# Editing a nanobody against a Pseudomonas DUF3630 domain-containing protein

The surface this nanobody covers is mostly helical, with nonpolar side chains flanked by charged ones and a few strand residues alongside. It belongs to a DUF3630 domain-containing protein from Pseudomonas.

Target sequence: MKQLEFEKVGDINSFFPYLCVYFKGESEPFMDVGISEKGVIEFTFYPSKKNVVLSISQWEELSARAQVFLMAELRNKEFE

Starting nanobody: QVQLQESGGGLVQAGGSLRLSCAASERTFSLSVMGWFRQGPGKEREFAAAIILSTGSTYYADSVKGRFTISRDNDKNTVYLQMNSLKPDDTAVYYCAAAEFGLDEDGGLELIDYYWGQGTQVTVSS

Backbone model:
Amino acid sequence: MKQLEFEKVGDINSFFPYLCVYFKGESEPFMDVGISEKGVIEFTFYPSKKNVVLSISQWEELSARAQVFLMAELRNKEFE
Amino acid sequence: QVQLQESGGGLVQAGGSLRLSCAASERTFSLSVMGWFRQGPGKEREFAAAIILSTGSTYYADSVKGRFTISRDNDKNTVYLQMNSLKPDDTAVYYCAAAEFGLDEDGGLELIDYYWGQGTQVTVSS
Repeated sequence: MKQLEFEKVGDINSFFPYLCVYFKGESEPFMDVGISEKGVIEFTFYPSKKNVVLSISQWEELSARAQVFLMAELRNKEFE
Repeated sequence: QVQLQESGGGLVQAGGSLRLSCAASERTFSLSVMGWFRQGPGKEREFAAAIILSTGSTYYADSVKGRFTISRDNDKNTVYLQMNSLKPDDTAVYYCAAAEFGLDEDGGLELIDYYWGQGTQVTVSS
């Protein structure tokens, strides 16, 4: 099962950055974790010609990293 | 009201080890996740490690995988970060953090509350 990798990406047009998610070894993310204006986690899966297949453990990792990302980004906004 | 207190930071030579501790001020059965972030000189704060309190599952940033281990002591509401094979690049202020998540009306994850420690300095000399 390929390992997930995470990269925070700034977006000049958005209040929050987003967290891109890759399968290790792939150059393009298959989804991102975003934060809505109300402070809610949102997952956006990108269109693709192949299915994205995640194990239960990968899904749990995604959830955990999204929670950590939200907590950190809300804290960062307190200091801006 | 949960307060987090870090300890265990200090000066260590490259290749050495340190163990950080983060104690919550009271039992926190409602917390979903605890973890460690770090901020090196001139750098943004970055994720290092997290543990999901309901399952004990652990997650790490790529930069620390295989060298750092997060664990917890349920009896004391304490998490630990064991840092081995330390490098000068690991020099940073290490922050303990914790959060409570729930579900909103639409089933999405909602942050209920979060907590941050004061930070503890780790300095790794060459």

Every structure and outcome here is computed, not measured. Numbering runs sequentially along each chain, rather than by an antibody scheme. Each round edits the baseline, meaning the best binder so far, and only an improvement is carried forward.

## Round 1: A50G, A98D, Y114G

Are these edits likely to hurt the interaction?

Prediction: Yes, they likely do. Binder Ala50 and Ala98 only graze the target, but Tyr114 in CDR3 covers target Met71, Leu74 and Arg75 and hydrogen-bonds to Glu78. Glycine can do neither job, a plausible cost, though the variant has no reliable pose to confirm it.

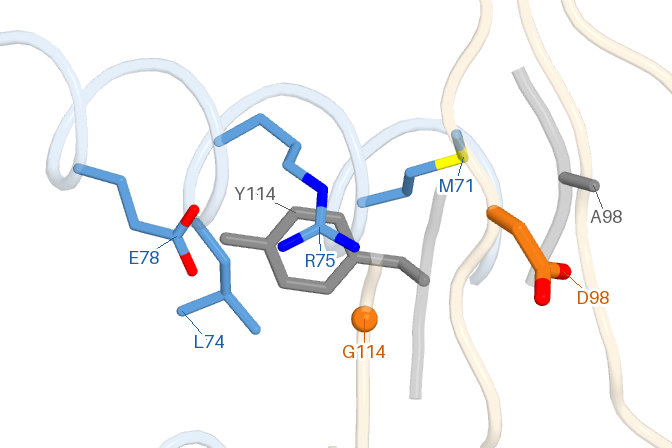
Y114G and A98D near target Met71, Leu74, Arg75 and Glu78, with old side chains gray, new ones orange and target residues blue. Each close-up shows one of several predicted models, with close polar atoms joined by dashes; a bond that most other predictions lack is treated as absent in the text.

## Round 2: A50D, Y59P, F101L

What would you expect these edits to do to binding?

Prediction: Probably weaken it greatly. Two binder rings disappear: Tyr59 in CDR2, which rests on target Glu61 and Ala64, and Phe101 in CDR3, on target Gln67 and Leu70. Aspartate also brings charge toward nonpolar target Val68. With the pose uncertain, any of these could be responsible.

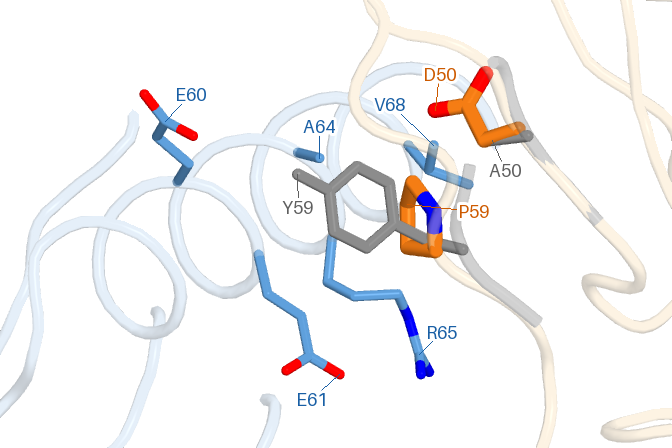
Y59P and A50D near target Glu61, Ala64 and Val68.

## Round 3: S32R, Y59R

Does this pair help or harm binding?

Prediction: It harms it. Binder Ser32 in CDR1 only brushes target Gln67. Arginine at 59 might seem suited to target Glu61, but it gives up tyrosine's flat ring, and no dependable pose emerges to support a salt bridge.

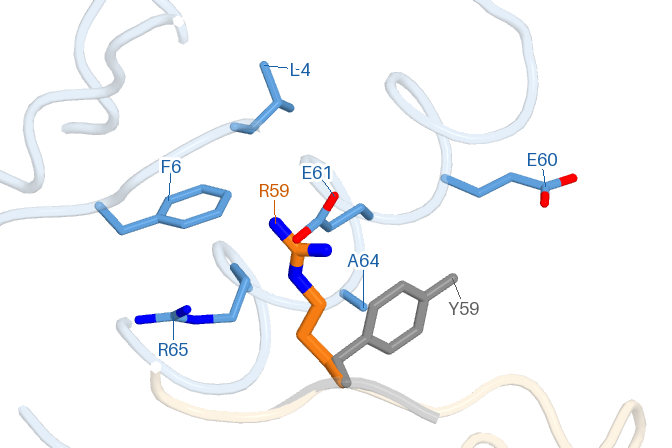
Y59R overlaid on the baseline's pose, near target Glu60, Glu61 and Ala64.

## Round 4: A99F, E110R, I112S

Does this CDR3 variant outperform the baseline?

Prediction: No, it underperforms. Binder Glu110 and Ile112 make no lasting target contact, while Ala99 sits against target Met71. Phenylalanine may be too bulky there, although the model cannot place the variant with confidence.

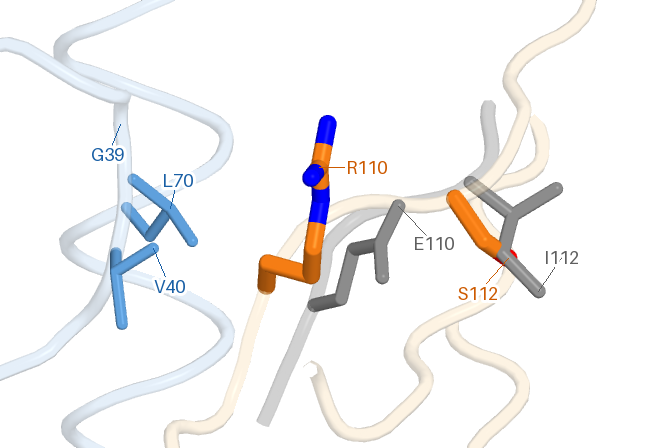
E110R and I112S near target Gly39, Val40 and Leu70.

## Round 5: Y59R, F101V

Do these edits undermine what the baseline does well?

Prediction: Yes, severely. The binder loses its rings against target Ala64 and Leu70, and no trustworthy pose remains. The drop exceeds that of round 3, which also has Y59R, hinting that valine is too short to replace Phe101.

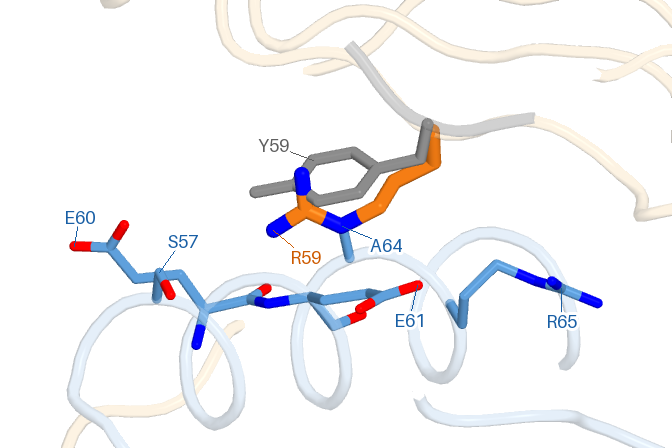
Y59R overlaid on the baseline's pose, near target Glu61, Ala64 and Arg65.

## Round 6: Y59L, L109W

Is this pair likely to hurt the interaction?

Prediction: Yes, it probably does. Binder Leu109 in CDR3 lies against target Ile41 and Gln67, where tryptophan may not fit. Leucine at 59 meanwhile offers no ring to target Ala64. The unresolved pose leaves both explanations open.

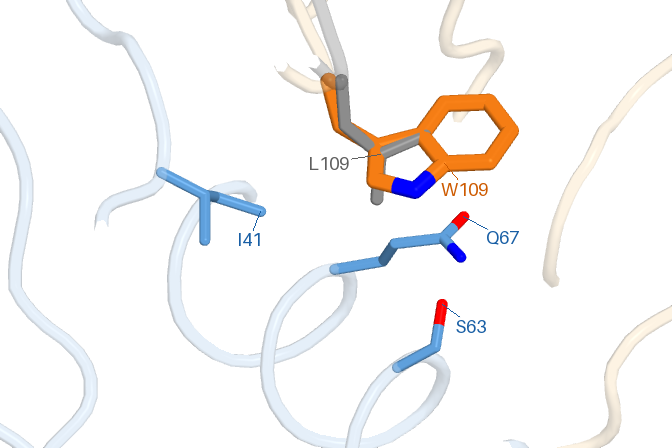
L109W near target Ile41, Ser63 and Gln67.

## Round 7: I52T, Y59R, F101I

What should these edits do to binding strength?

Prediction: Probably reduce it sharply. Binder Ile52 in CDR2 joins Tyr59 in covering target Ala64. Both become more polar while Phe101 shrinks, so the loss of a credible pose may reflect thinner nonpolar packing along the helix.

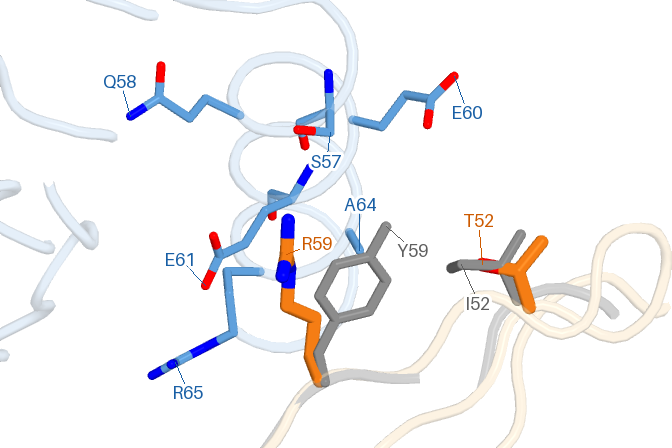
Y59R and I52T overlaid on the baseline's pose, near target Glu61, Ala64 and Arg65.

## Round 8: D104T, Y114W

Do these CDR3 edits help or harm?

Prediction: They harm binding. Binder Asp104 hardly reaches target Val40. Tryptophan keeps a ring at 114, but it is larger and lacks tyrosine's hydroxyl, the likely partner of target Glu78. That may matter, but the new contacts are uncertain.

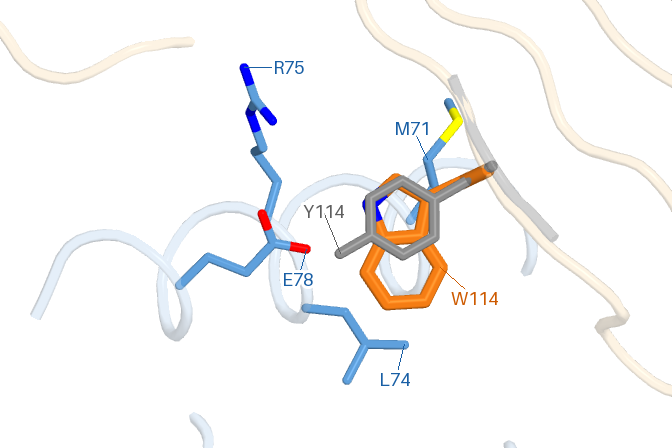
Y114W overlaid on the baseline's pose, near target Met71, Leu74, Arg75 and Glu78.

## Round 9: S32A, L111Y

Does this variant outperform the baseline?

Prediction: No, it falls far behind. Binder Ser32 only skims target Gln67, as Leu111 in CDR3 does target Leu70 and Leu74. Such light contacts do not explain the drop, and the variant finds no firm pose. Tyrosine may crowd the two target leucines.

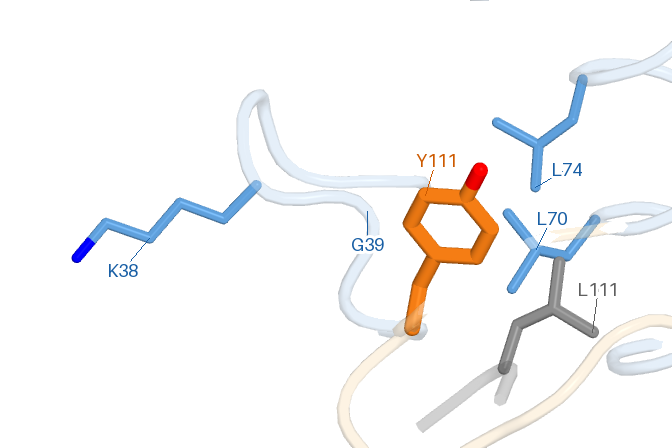
L111Y near target Leu70 and Leu74.

## Round 10: Y59G, L111T

Do these edits undermine the baseline?

Prediction: Yes, badly. Glycine strips away the binder's side chain over target Glu61 and Ala64, and threonine offers a small polar group to target Leu70 and Leu74. Both could cost packing, though the binder's placement is unclear.

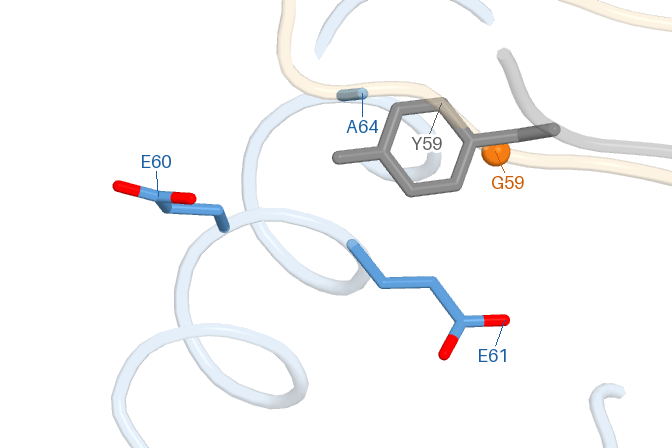
Y59G near target Glu60, Glu61 and Ala64.

## Round 11: F101V, D113E

Are these edits likely to hurt the interaction?

Prediction: Yes, they likely do. Binder Asp113 has no consistent target contact and its charge is preserved. Suspicion therefore falls on losing the Phe101 ring from target Gln67 and Leu70, without a sound pose to check against.

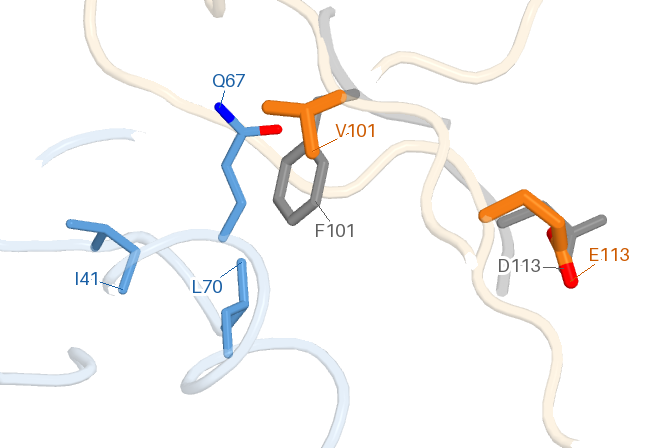
F101V and D113E near target Ile41, Gln67 and Leu70.

## Round 12: V33G, A50W

What would you expect this pair to do to binding?

Prediction: Probably weaken it. Binder Val33 in CDR1 and Ala50 in CDR2 both lightly touch target Val68. Glycine may leave a gap and tryptophan may overfill its space, but the model settles on no clear arrangement.

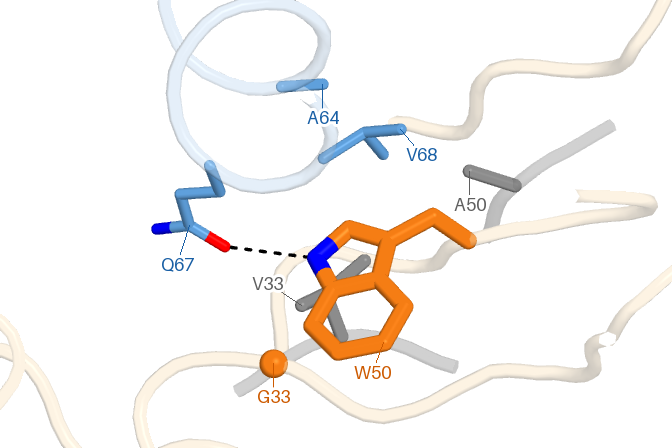
A50W and V33G near target Ala64, Gln67 and Val68.

## Round 13: L109M, L111I

Do these CDR3 edits help or harm?

Prediction: They help greatly, and the variant becomes the baseline. Binder Met109 keeps leucine's contacts with target Ile41 and Gln67 and adds a backbone-to-backbone hydrogen bond with Ile41. Binder Ile111 now nestles against target Met71 and Leu74. Flexible methionine and differently branched isoleucine may together let the loop settle closer, without adding much bulk.

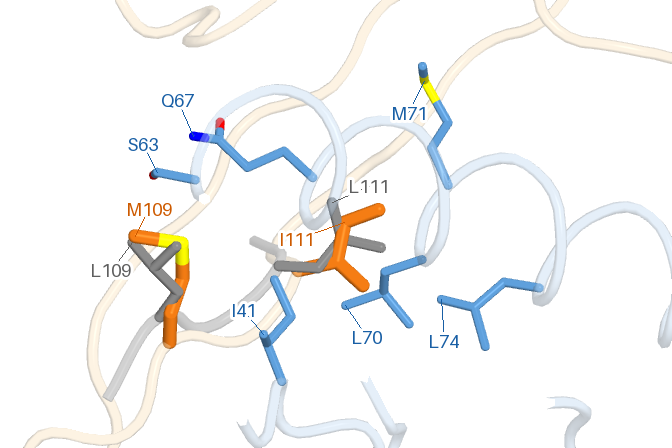
L109M and L111I near target Ile41, Gln67, Met71 and Leu74.

## Round 14: V33M, Y59H

Does this variant outperform the baseline?

Prediction: Yes, and both edits carry forward. Where valine made only light contact, the longer binder Met33 lies against target Gln67, Val68 and Met71. Binder His59 keeps a flat ring on target Glu61 and Ala64 and also meets Glu60. Elsewhere, binder Tyr114 gains contact with target Met71 and a hydrogen bond to the Leu74 backbone, while binder Trp116 leaves target Ala72. Either edit could drive the gain.

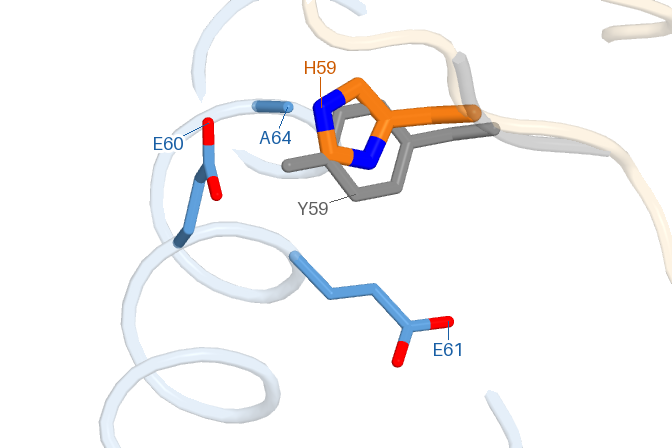
Y59H near target Glu60, Glu61 and Ala64.

## Round 15: M33T, E105D, E110R

Do these edits undermine what the baseline does well?

Prediction: No, they build on it, giving a new baseline. Binder Thr33 trades methionine's packing for a hydrogen bond to target Gln67. Binder Arg110 leans on target Val40, which glutamate only grazed, and position 105 still makes no lasting contact. Among other shifts, binder Phe101 moves from target Leu70 to Met71, binder Ile111 picks up Leu70, and binder Phe37 and Ala97 lose Met71. E110R also appears in the weaker round 4 variant, so it guarantees nothing.

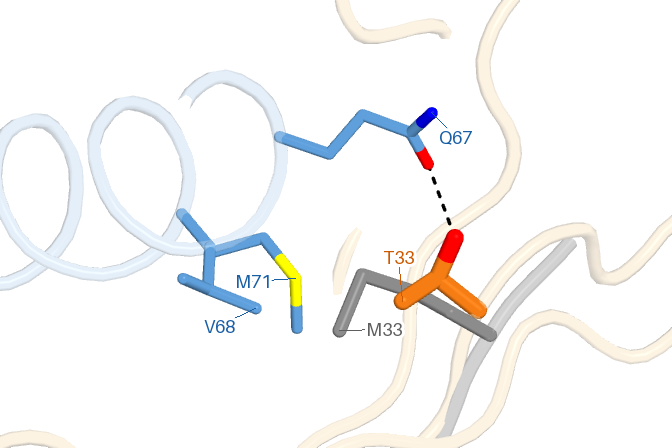
M33T near target Gln67, Val68 and Met71.

## Round 16: I111M, Y114G

Is this pair likely to hurt the interaction?

Prediction: Yes, it likely does. Binder Met111 keeps isoleucine's contacts with target Leu70, Met71 and Leu74. Gly114, however, loses the packing on target Leu74, Arg75 and Glu78 and the Glu78 hydrogen bond, making it the likelier cause. Binder Phe101 regains target Leu70, but binder Arg45, Met109 and Arg110 each lose a contact.

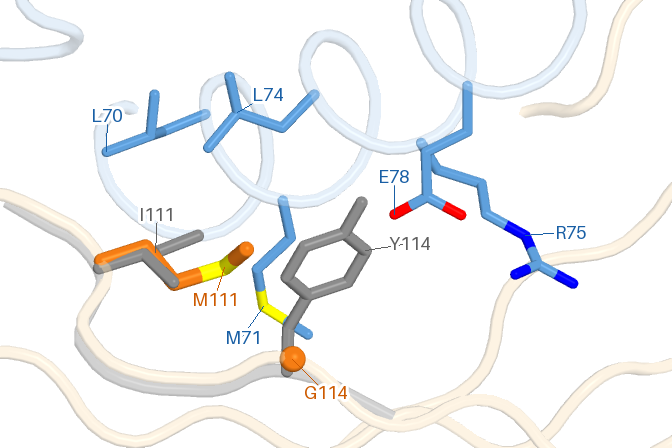
I111M and Y114G near target Leu70, Met71, Leu74, Arg75 and Glu78.

## Round 17: I52G, A98V

What should these edits do to binding strength?

Prediction: Probably lower it a great deal. Glycine removes the binder's Ile52 side chain from target Ala64, while valine enlarges a CDR3 position that just reaches target Met71. Either a gap or crowding could explain why no convincing pose survives.

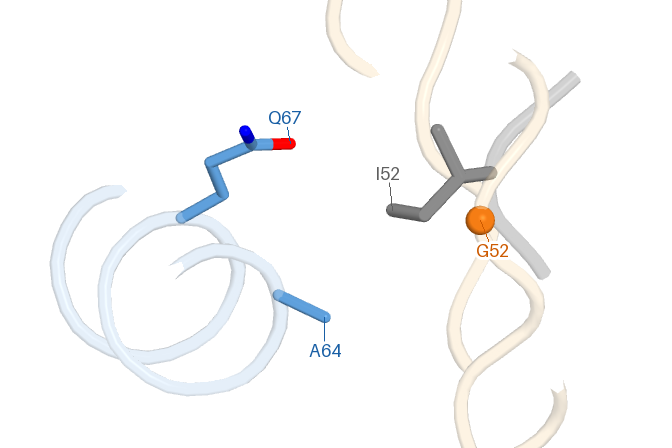
I52G near target Ala64 and Gln67.

## Round 18: T33Y, F101V

Does this pair help or harm binding?

Prediction: It harms it greatly. Bulky tyrosine replaces the binder threonine bonded to target Gln67, and valine removes the binder ring from target Gln67 and Met71. The pose becomes unreliable, perhaps because both edits disturb the fit around the same residue.

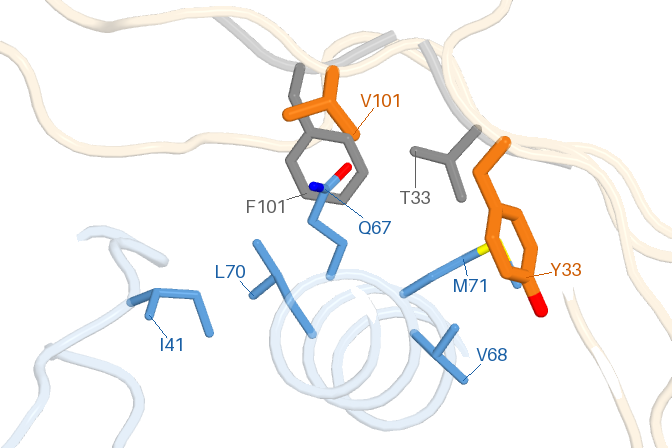
T33Y and F101V near target Gln67, Val68 and Met71.

## Round 19: I52V, R110Q, Y114R

Does this variant outperform the baseline?

Prediction: No, it does far worse. The binder side chains facing target Ala64 and Val40 both shorten. Arginine at 114 could pair with target Glu78, but it loses the ring and brings positive charge toward target Arg75. No secure pose distinguishes these effects.

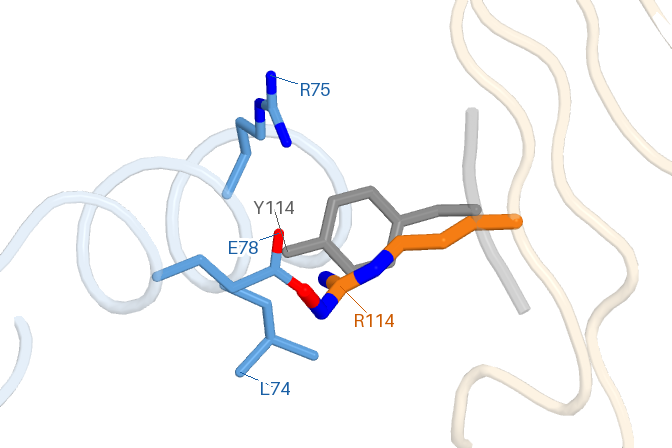
Y114R near target Leu74, Arg75 and Glu78.

## The resulting design

The round 15 variant is the best overall, with a confidently modelled interface and far better predicted binding than the start. It carries V33T, Y59H, E105D, L109M, E110R and L111I.

Final nanobody: QVQLQESGGGLVQAGGSLRLSCAASERTFSLSTMGWFRQGPGKEREFAAAIILSTGSTHYADSVKGRFTISRDNDKNTVYLQMNSLKPDDTAVYYCAAAEFGLDDDGGMRIIDYYWGQGTQVTVSS

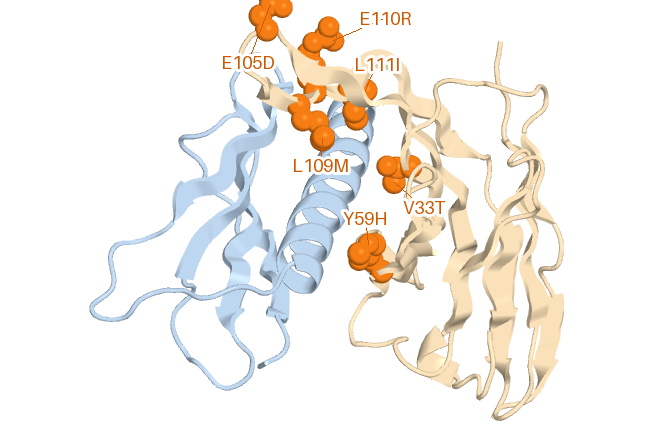
The whole final complex, with the target pale blue, the binder pale orange and side chains that differ from the start as orange spheres.

## What this target wants from a binder

The predictions favor nonpolar cover along the target helix from Ala64 to Arg75. Binder Ile52 and a ring at 59, histidine or tyrosine, cover target Ala64, while binder Ala99, Phe101 and Ile111 gather around target Met71. The unedited framework residues Phe37, Phe47 and Trp116 extend this cover.

Around it, the models favor well-placed polar contacts: binder Thr33 to target Gln67, binder Tyr114 to target Glu78, and the binder Met109 backbone to target Ile41, with binder Arg110 resting on target Val40. In the framework, binder Glu44 pairs with target Lys8 and binder Arg45 bonds to target Asn76.

The predictions disfavor variants that lose the rings at binder positions 59 or 101, replace Tyr114, shrink Ile52, or put large aromatics at 33, 50, 99, 109 or 111. Because every round combines edits, these preferences are inferences, and they point toward modest reshaping that preserves the existing packing.